# A nanobody on a fibronectin type-III domain of human receptor-type tyrosine-protein phosphatase beta

## The surface under the binder

The binder covers one face of a fibronectin type-III domain from human receptor-type tyrosine-protein phosphatase beta. The face is mostly β-strand, with a greasy stretch of leucine and isoleucine, a patch of lysines and a serine beside it, and a phenylalanine and threonines on a neighbouring strand. Every structure and every outcome here is computed; nothing has been measured in the laboratory.

Target domain: PLAVLQLRVKHANETSLSIMWQTPVAEWEKYIISLADRDLLLIHKSLSKDAKEFTFTDLVPGRKYMATVTSISGDLKNSSSVKGRT

Starting nanobody: EVQLVESGGGLVQPGGSLRLSCAASDYTFSLFIMGWYRQAPGKGREFVAAIDDDGIPSYADSVKGRFTISRDNSKNTVYLQMNSLRAEDTAVYYCAANRGRSSGKFYWGQGTQVTVSS

Structure prediction before any mutation:
């Protein structure tokens, strides 16, 4: 599958980070959403193919995070990432 | 508050197998994203595997094909089946829980030692 298009930060505040994207131009089945803080993967959650945004909560204020959206089709995958700051 | 207790660590030869277990103390276990992390001497803690509240697993590239994460919500327990163990898998393995969906708050166990040595 192809990665999502135009992955970007929608909103950020002290404790949350919202991201949004456009669906891939090729077939896919679902997404895996992940969030990393420096050296540690914090969140790893599946989302349906209908999802176009996601909000992370309970984040540490003033911290940089890397959010990744992975498109899944069977055993194949592709990813896009964006950095956000609370 | 969630308490996590790991078990199943030990000493094993290269190529061997171990099964780690992590029992959780919270009756809302089915809502958590559960994971395993490890820390080798002198290194930072690293991601090994996670399984979300829908039962969807994810693995670090270094363990994919060798380790299998699973969960049993009726026993509030997550497992890590580790096959084809190598010396570089030697570490303290930590169970972690994240209150599902979108929360960034993590709960950690005390860790269980896995040593792979001939």
């Amino acid at each position: 599958p192809l990665a999502v298009l135009q992955l970007r930060v929608k909103h950020a505040n002290e404790t949350s980070l919202s991201i949004m994207w456009q669906t891939p131009v090729a077939e896919w089945e679902k997404y895996i959403i992940s969030l990393a803080d420096r050296d540690l993967l914090l969140i790893h959650k599946s989302l349906s193919k209908d999802a176009k945004e996601f909000t992370f909560t309970d984040l540490v204020p003033g911290r940089k995070y890397m959010a990744t959206v992975t498109s899944i089709s069977g055993d194949l995958k592709n990813s896009s990432s964006v950095k956000g700051r609370t | 508050e969630v308490q996590l207790v790991e078990s199943g660590g030990g000493l094993v030869q290269p190529g061997g197998s171990l099964r780690l277990s992590c029992a959780a103390s919270d009756y809302t276990f089915s809502l958590f994203i559960m994971g395993w992390y490890r820390q080798a001497p002198g290194k930072g803690r690293e991601f090994v595997a996670a399984i979300d509240d829908d039962g969807i697993p994810s693995y670090a590239d270094s363990v994919k094909g060798r380790f299998t994460i699973s969960r049993d919500n009726s026993k509030n327990t997550v497992y890590l089946q580790m096959n084809s163990l190598r010396a570089e898998d030697t570490a303290v393995y930590y169970c972690a829980a994240n209150r599902g969906r979108s929360s960034g708050k993590f709960y950690w166990g005390q860790g269980t030692q896995v040593t792979v040595s001939s």

Residues are numbered sequentially along each chain, not by an antibody scheme.

In the starting model, the binder's CDR2 lies over target H44, K45 and S46. D52 hydrogen-bonds to S46, D53 and D54 form salt bridges with K45, and S58 hydrogen-bonds to H44. From CDR1, I33 packs against K45. CDR3 runs beside the target strand holding F54 and T57: S102 and G104 pair with T57 backbone to backbone, S103 hydrogen-bonds to D58, and F106 rests on L42. Framework residues Y37 and F47 cover L40 and L41. Not everything fits neatly, since binder R101 lies near target K45 and binder K64 near target K77, like charges in both cases.

## I56->Y

Position 56 is in CDR2, where the template's isoleucine packs only on target S46. The replacement swaps a compact aliphatic side chain for a large aromatic one with a hydroxyl.

This variant comes out ahead in the prediction, and Y56 joins the template. The tyrosine still packs on S46 and now reaches K30 and I32 as well, while S102 loses its side-chain hydrogen bond to T57. The likely reason for the gain is size: the broad ring covers more of the target than isoleucine can.

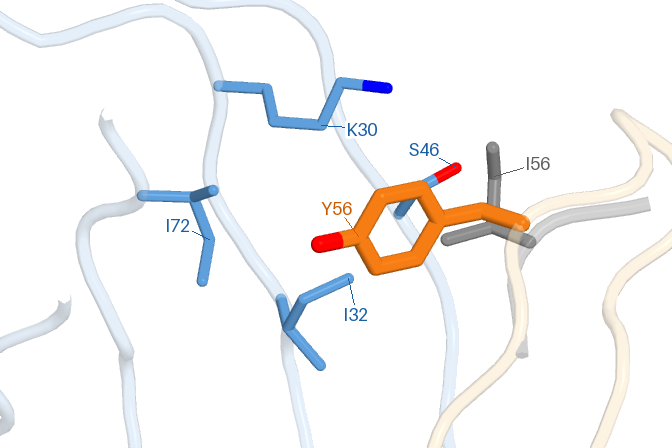
Close-up of I56->Y, with the old side chain in gray, the new one in orange and target residues K30, I32, S46 and I72 in blue. In every panel, a dashed line is a polar contact in that particular model; the discussion ignores those that don't recur across predictions.

## Y56->S with R101->M

Two replacements arrive together. In CDR2, Y56, which packs on target K30, I32 and S46, becomes a small serine. In CDR3, R101, which only grazes F54, becomes an uncharged methionine.

The result is a large predicted loss, and the template stands. The model no longer places the binder with confidence, so the new side chains have no contacts worth describing. Losing the broad surface of Y56 is a plausible contributor, but the pair cannot be split to show how much each replacement matters.

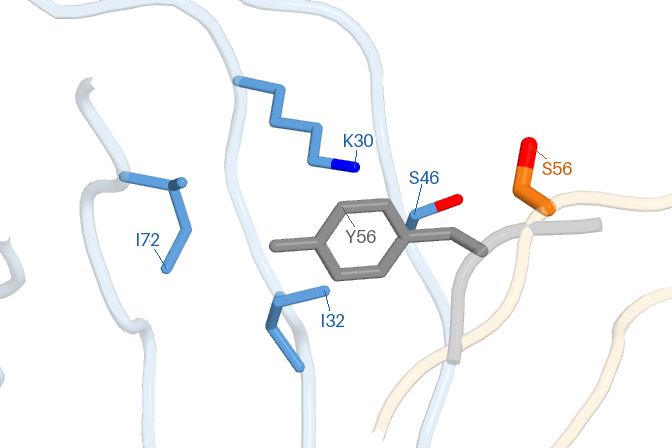
Close-up of Y56->S near target residues K30, I32, S46 and I72.

## D52->H with G104->H

Here histidine enters at two places. D52 in CDR2 packs on target K45, forms a salt bridge with it, and hydrogen-bonds to both the side chain and the backbone of S46. G104 in CDR3 has no side chain and pairs with T57 through its backbone.

Compared with the template, this variant falls far behind in the prediction and is set aside. Its pose is not reliable enough to read contacts from. Histidine lacks the firm negative charge that aspartate offers K45, which may explain part of the loss; the bulk added at 104 may explain some too, and the two effects remain tangled.

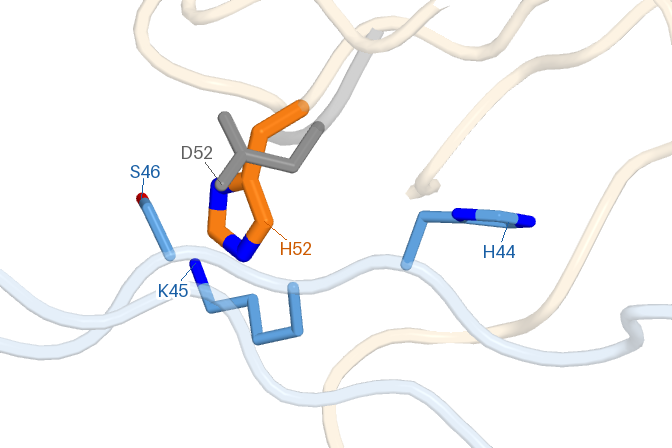
Close-up of D52->H, laid onto the earlier design's pose, with target residues H44, K45 and S46.

## P57->T

P57 sits in CDR2 between two residues that touch the target, yet has no steady contact of its own. The single replacement puts a threonine there.

The variant shows a predicted loss, so the proline stays. T57 of the binder makes no steady contact either. Nearby, S58 gains a hydrogen bond to target H44, while F47 stops packing on that same histidine. These small exchanges do not explain the outcome.

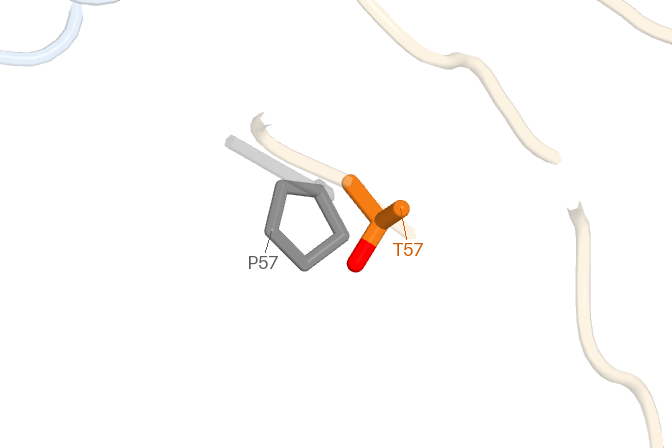
Close-up of P57->T, where no target residue is close enough to be drawn.

## D54->L

D54, also in CDR2, forms a salt bridge with target K45. Leucine is of similar size but carries no charge, so this replacement exchanges an acid for a purely greasy side chain.

A large predicted loss follows, and D54 is kept. The model has no dependable placement for the variant, so its contacts cannot be compared. The simplest inference is electrostatic: next to a lysine, leucine cannot replace the attraction of an aspartate.

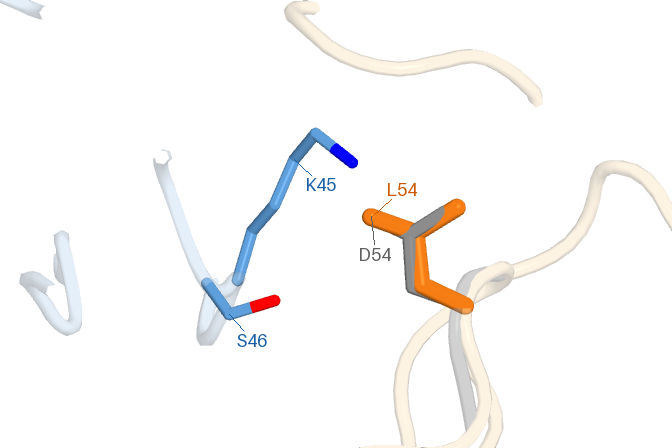
Close-up of D54->L beside target residues K45 and S46.

## Y56->N with F106->S

Both replacements shrink an aromatic residue to a small polar one. Y56 packs on target K30, I32 and S46; F106, near the end of CDR3, packs on L42.

The variant comes out behind in the prediction, and the template does not change. Once more the modelled pose is too uncertain for its contacts to be trusted. Removing two rings probably strips away much of the nonpolar cover over I32 and L42, though this variant does not say which ring matters more.

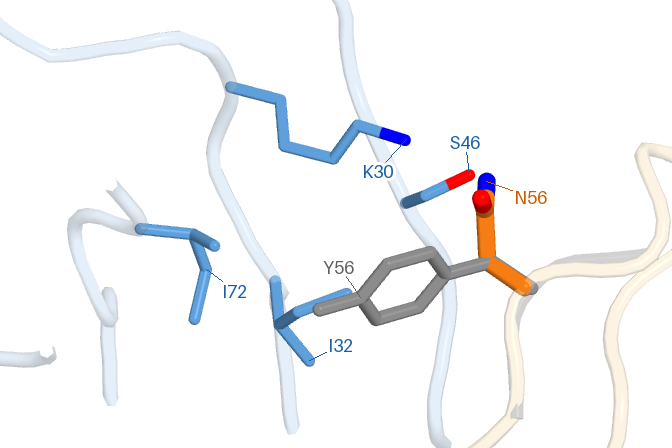
Close-up of Y56->N, laid onto the earlier design's pose, with target residues K30, I32, S46 and I72.

## S58->L with R101->Q

S58 is at the far end of CDR2 and packs on target H44. Leucine makes it larger and nonpolar. In CDR3, R101, with its light touch on F54, becomes a neutral glutamine.

Prediction puts this pair far behind the template, which carries on as before. With no confident placement of the complex, there is no new contact to blame. Leucine may suit the polar surroundings of H44 poorly, but glutamine changes at the same time, so the cause stays open.

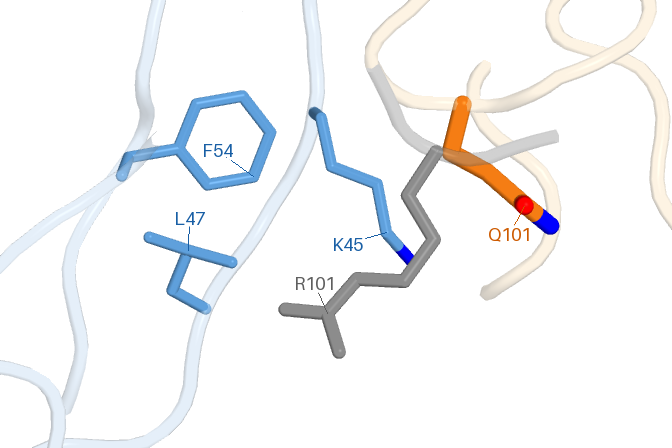
Close-up of R101->Q near target residues K45, L47 and F54.

## I33->T with R101->P

I33 in CDR1 packs on target K45, and here it becomes a smaller threonine with a hydroxyl. R101, still grazing F54, becomes proline, which removes its positive charge.

This variant brings a predicted gain, and both T33 and P101 enter the template. The T33 side chain hydrogen-bonds to the backbone of H44, while P101 lightly touches I43 and F54. Elsewhere, D54 gains a hydrogen bond to S46, N98 one to the backbone of L42, and the backbone of Y56 one to H44. In exchange, F47 no longer packs on H44, nor Y56 on S46. Threonine's ability to hydrogen-bond probably helps, but the credit belongs to the pair.

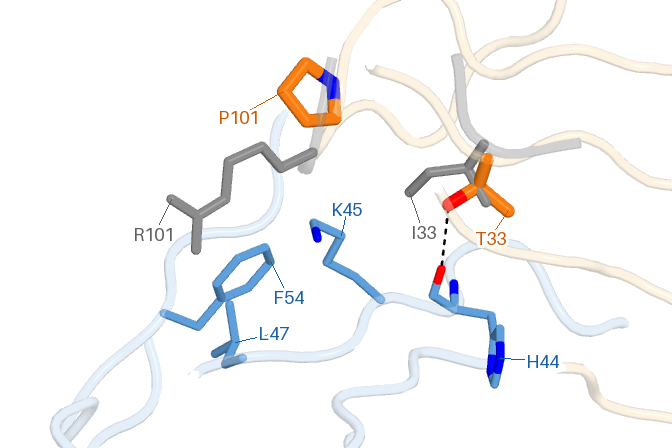
Close-up of I33->T and R101->P with target residues H44, K45, L47 and F54.

## G104->A with K105->R

These neighbours lie in CDR3. G104 pairs with target T57 through its backbone, and alanine adds just a methyl group. K105 packs on D58, and arginine keeps its positive charge.

The prediction places the variant ahead, so A104 and R105 are carried forward. A104 keeps the backbone pairing and adds packing on L42 and I43; R105 stays against D58. P101 now packs on K45, though D53 loses its salt bridge with K45 and Y56 its contact with K30. The added methyl offers a likely reason, as it gives the leucine and isoleucine something nonpolar to meet, but the two replacements are not separated.

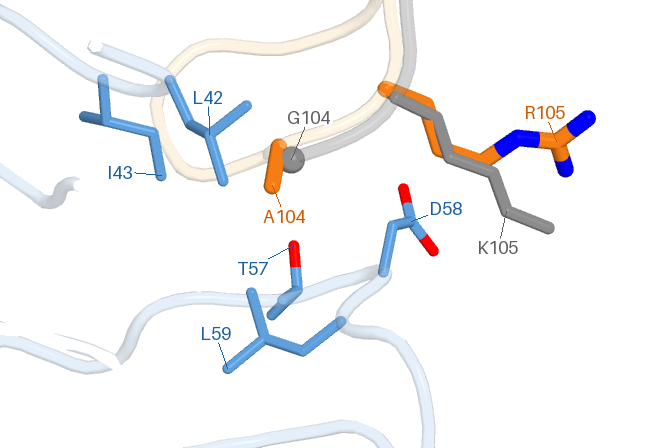
Close-up of G104->A and K105->R with target residues L42, I43, T57, D58 and L59.

## Y56->H with S58->R

Both replacements are in CDR2. In the current template Y56 packs on target I32, H44 and I72, with a backbone hydrogen bond to H44, and S58 packs on H44. Histidine is a smaller, more polar ring; arginine is long and positively charged.

The prediction is essentially level, and the template is retained. H56 packs on K30 and I32, hydrogen-bonds to K30 and S46, and keeps its backbone bond to H44. R58 packs on L41 and H44 and hydrogen-bonds to S34. Against that, A50 loses its contact with H44 and A104 its contact with I43. Gains and losses may simply offset one another.

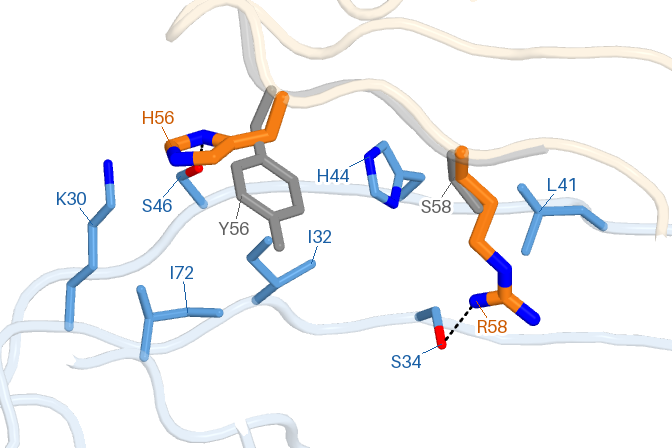
Close-up of Y56->H and S58->R with target residues K30, I32, S34, L41, H44, S46 and I72.

## F106->Y

F106 packs on target L42 from the end of CDR3. This single replacement keeps the aromatic ring and adds one hydroxyl.

The variant suffers a large predicted loss, and phenylalanine remains. Y106 still packs on L42 and even hydrogen-bonds to its backbone. D53 regains a salt bridge with K45, but T33 and D52 stop packing on H44, and K64 comes close to K77, like charge to like. Perhaps the extra polar group is poorly accommodated at this greasy spot; the contact list alone would not forecast so large a drop.

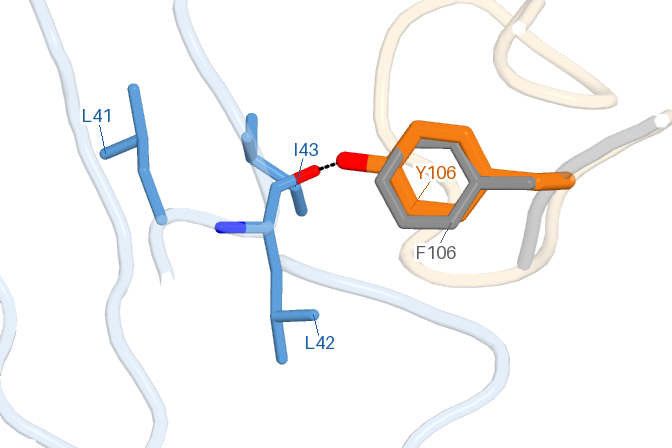
Close-up of F106->Y with target residues L41, L42 and I43.

## D54->T with F106->A

D54 now hydrogen-bonds to and packs on target S46. Threonine can still hydrogen-bond but has no charge. F106, packing on L42, is cut back to alanine.

This pair comes out behind in the prediction, leaving the template as it was. T54 keeps a hydrogen bond to S46, whereas A106 has no steady contact with the target. The lost ring over L42 is a reasonable explanation, although the missing charge at 54 could contribute as well.

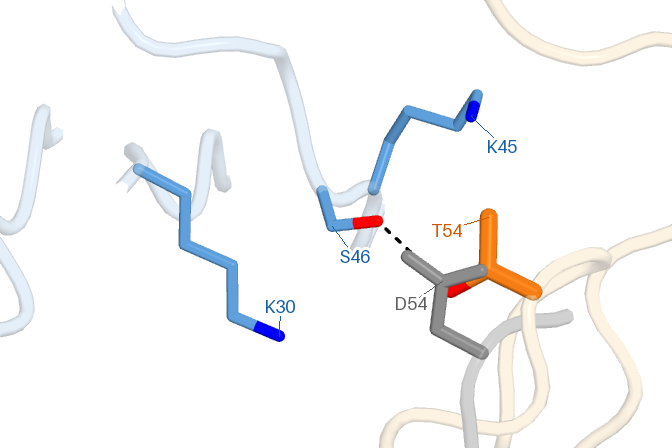
Close-up of D54->T with target residues K30, K45 and S46.

## F32->Y

F32 is in CDR1, next to T33, but makes no steady contact with the target. Tyrosine adds a hydroxyl to the same ring.

The prediction barely distinguishes this variant from the template, so F32 is kept. Y32 makes no steady contact either, which fits the flat result.

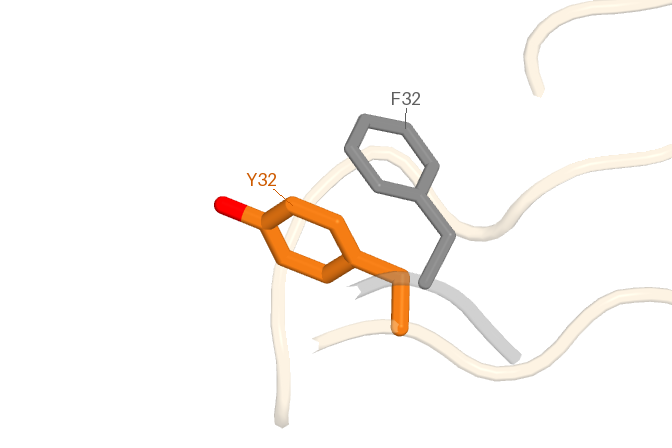
Close-up of F32->Y, where no target residue is close enough to be drawn.

## A104->L

A104 packs on target L42 and I43 while its backbone pairs with T57. Leucine extends the same nonpolar character with a much larger side chain.

The prediction shows a large loss, and alanine holds its place. Yet L104 keeps every contact of A104 and adds L59 and Y65, and D53 and D54 both form salt bridges with K45. T33 and D52 lose their packing on H44. More contact is evidently not enough here; a likely reading is that the spot is too tight for leucine's bulk.

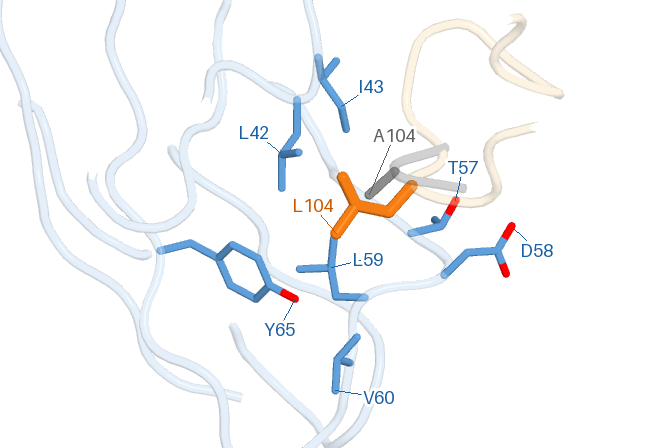
Close-up of A104->L with target residues L42, I43, T57, D58, L59, V60 and Y65.

## P57->F with S102->R

P57 in CDR2 only brushes target H44, and it becomes a large aromatic residue. S102 in CDR3 packs on F54 and hydrogen-bonds to T57 through both backbone and side chain; arginine makes it long and charged.

No clear predicted change results, and the template stays. F57 still only brushes H44. R102 retains the packing and the backbone bonds but loses the side-chain hydrogen bond to T57. Y56 gains contact with K30, while P101 lets go of K45. The mixed exchange is consistent with a level outcome.

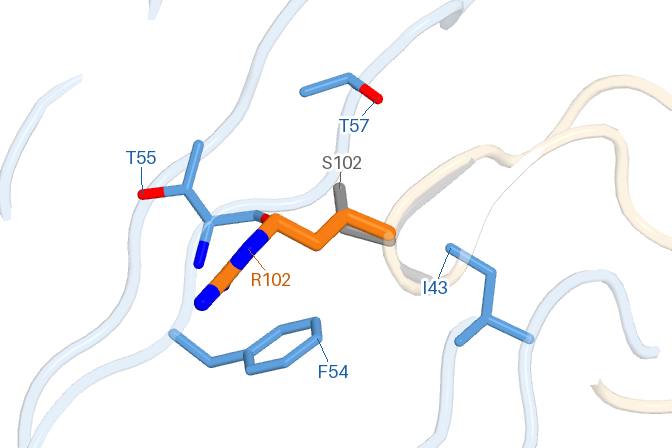
Close-up of S102->R with target residues I43, F54, T55 and T57.

## F32->R

The same CDR1 position, still without a steady target contact, now receives a long, positively charged arginine in place of phenylalanine.

The variant earns a predicted gain, and R32 joins the template. It makes no steady contact with the target, so the interface does not explain the improvement.

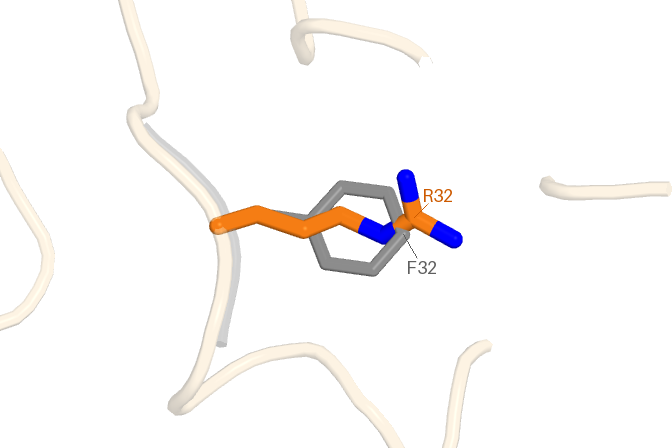
Close-up of F32->R, where no target residue is close enough to be drawn.

## The best design

The F32->R variant is the overall best, and it is predicted to be far better than the starting design. It carries R32, T33, Y56, P101, A104 and R105.

Best nanobody: EVQLVESGGGLVQPGGSLRLSCAASDYTFSLRTMGWYRQAPGKGREFVAAIDDDGYPSYADSVKGRFTISRDNSKNTVYLQMNSLRAEDTAVYYCAANRGPSSARFYWGQGTQVTVSS

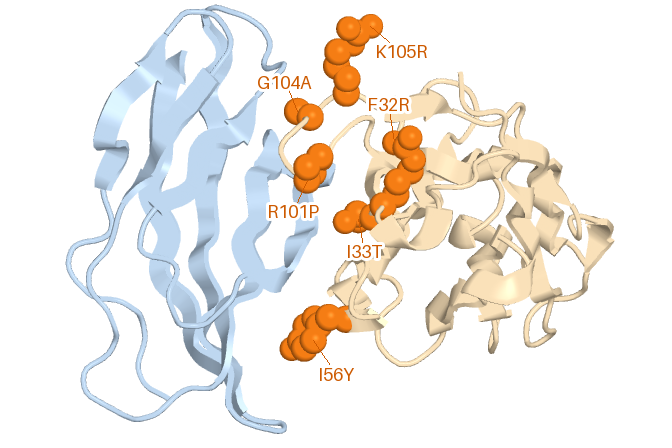
The whole complex, with the target in pale blue, the binder in pale orange and the side chains that differ from the start as orange spheres.

## What this target wants from a binder

The predictions favor a nanobody that matches each part of this face with its own chemistry. Over K30, K45 and S46, they favor acids in CDR2. D54->L alone is costly, and D52->H is part of a pair that fails badly. In the best model D54 bridges to K30, and both aspartates hydrogen-bond to S46.

At position 56, a broad ring suits I32, H44 and I72. Tyrosine improves on isoleucine, histidine holds level alongside R58, and serine and asparagine appear only in losing pairs. Position 33 seems to suit a small side chain that can hydrogen-bond to the backbone of H44, although threonine was only seen together with P101.

Over L42, phenylalanine at 106 is the safest choice: tyrosine alone loses heavily, and serine and alanine sit in losing pairs. Position 104 wants something small that leaves the backbone pairing with T57 intact. Alanine appears in a winning pair, while leucine is too much. S102 supports the same strand, but its side chain may be less critical, since arginine there, paired with F57, changes little.

Things to avoid, then, are uncharged groups in place of D54, bulk at 104 and any departure from phenylalanine at 106. Added contacts are a poor guide by themselves, as L104 and Y106 both show. Residues outside the interface also deserve attention: P57->T loses and F32->R gains, and neither result can be read from contacts with the target.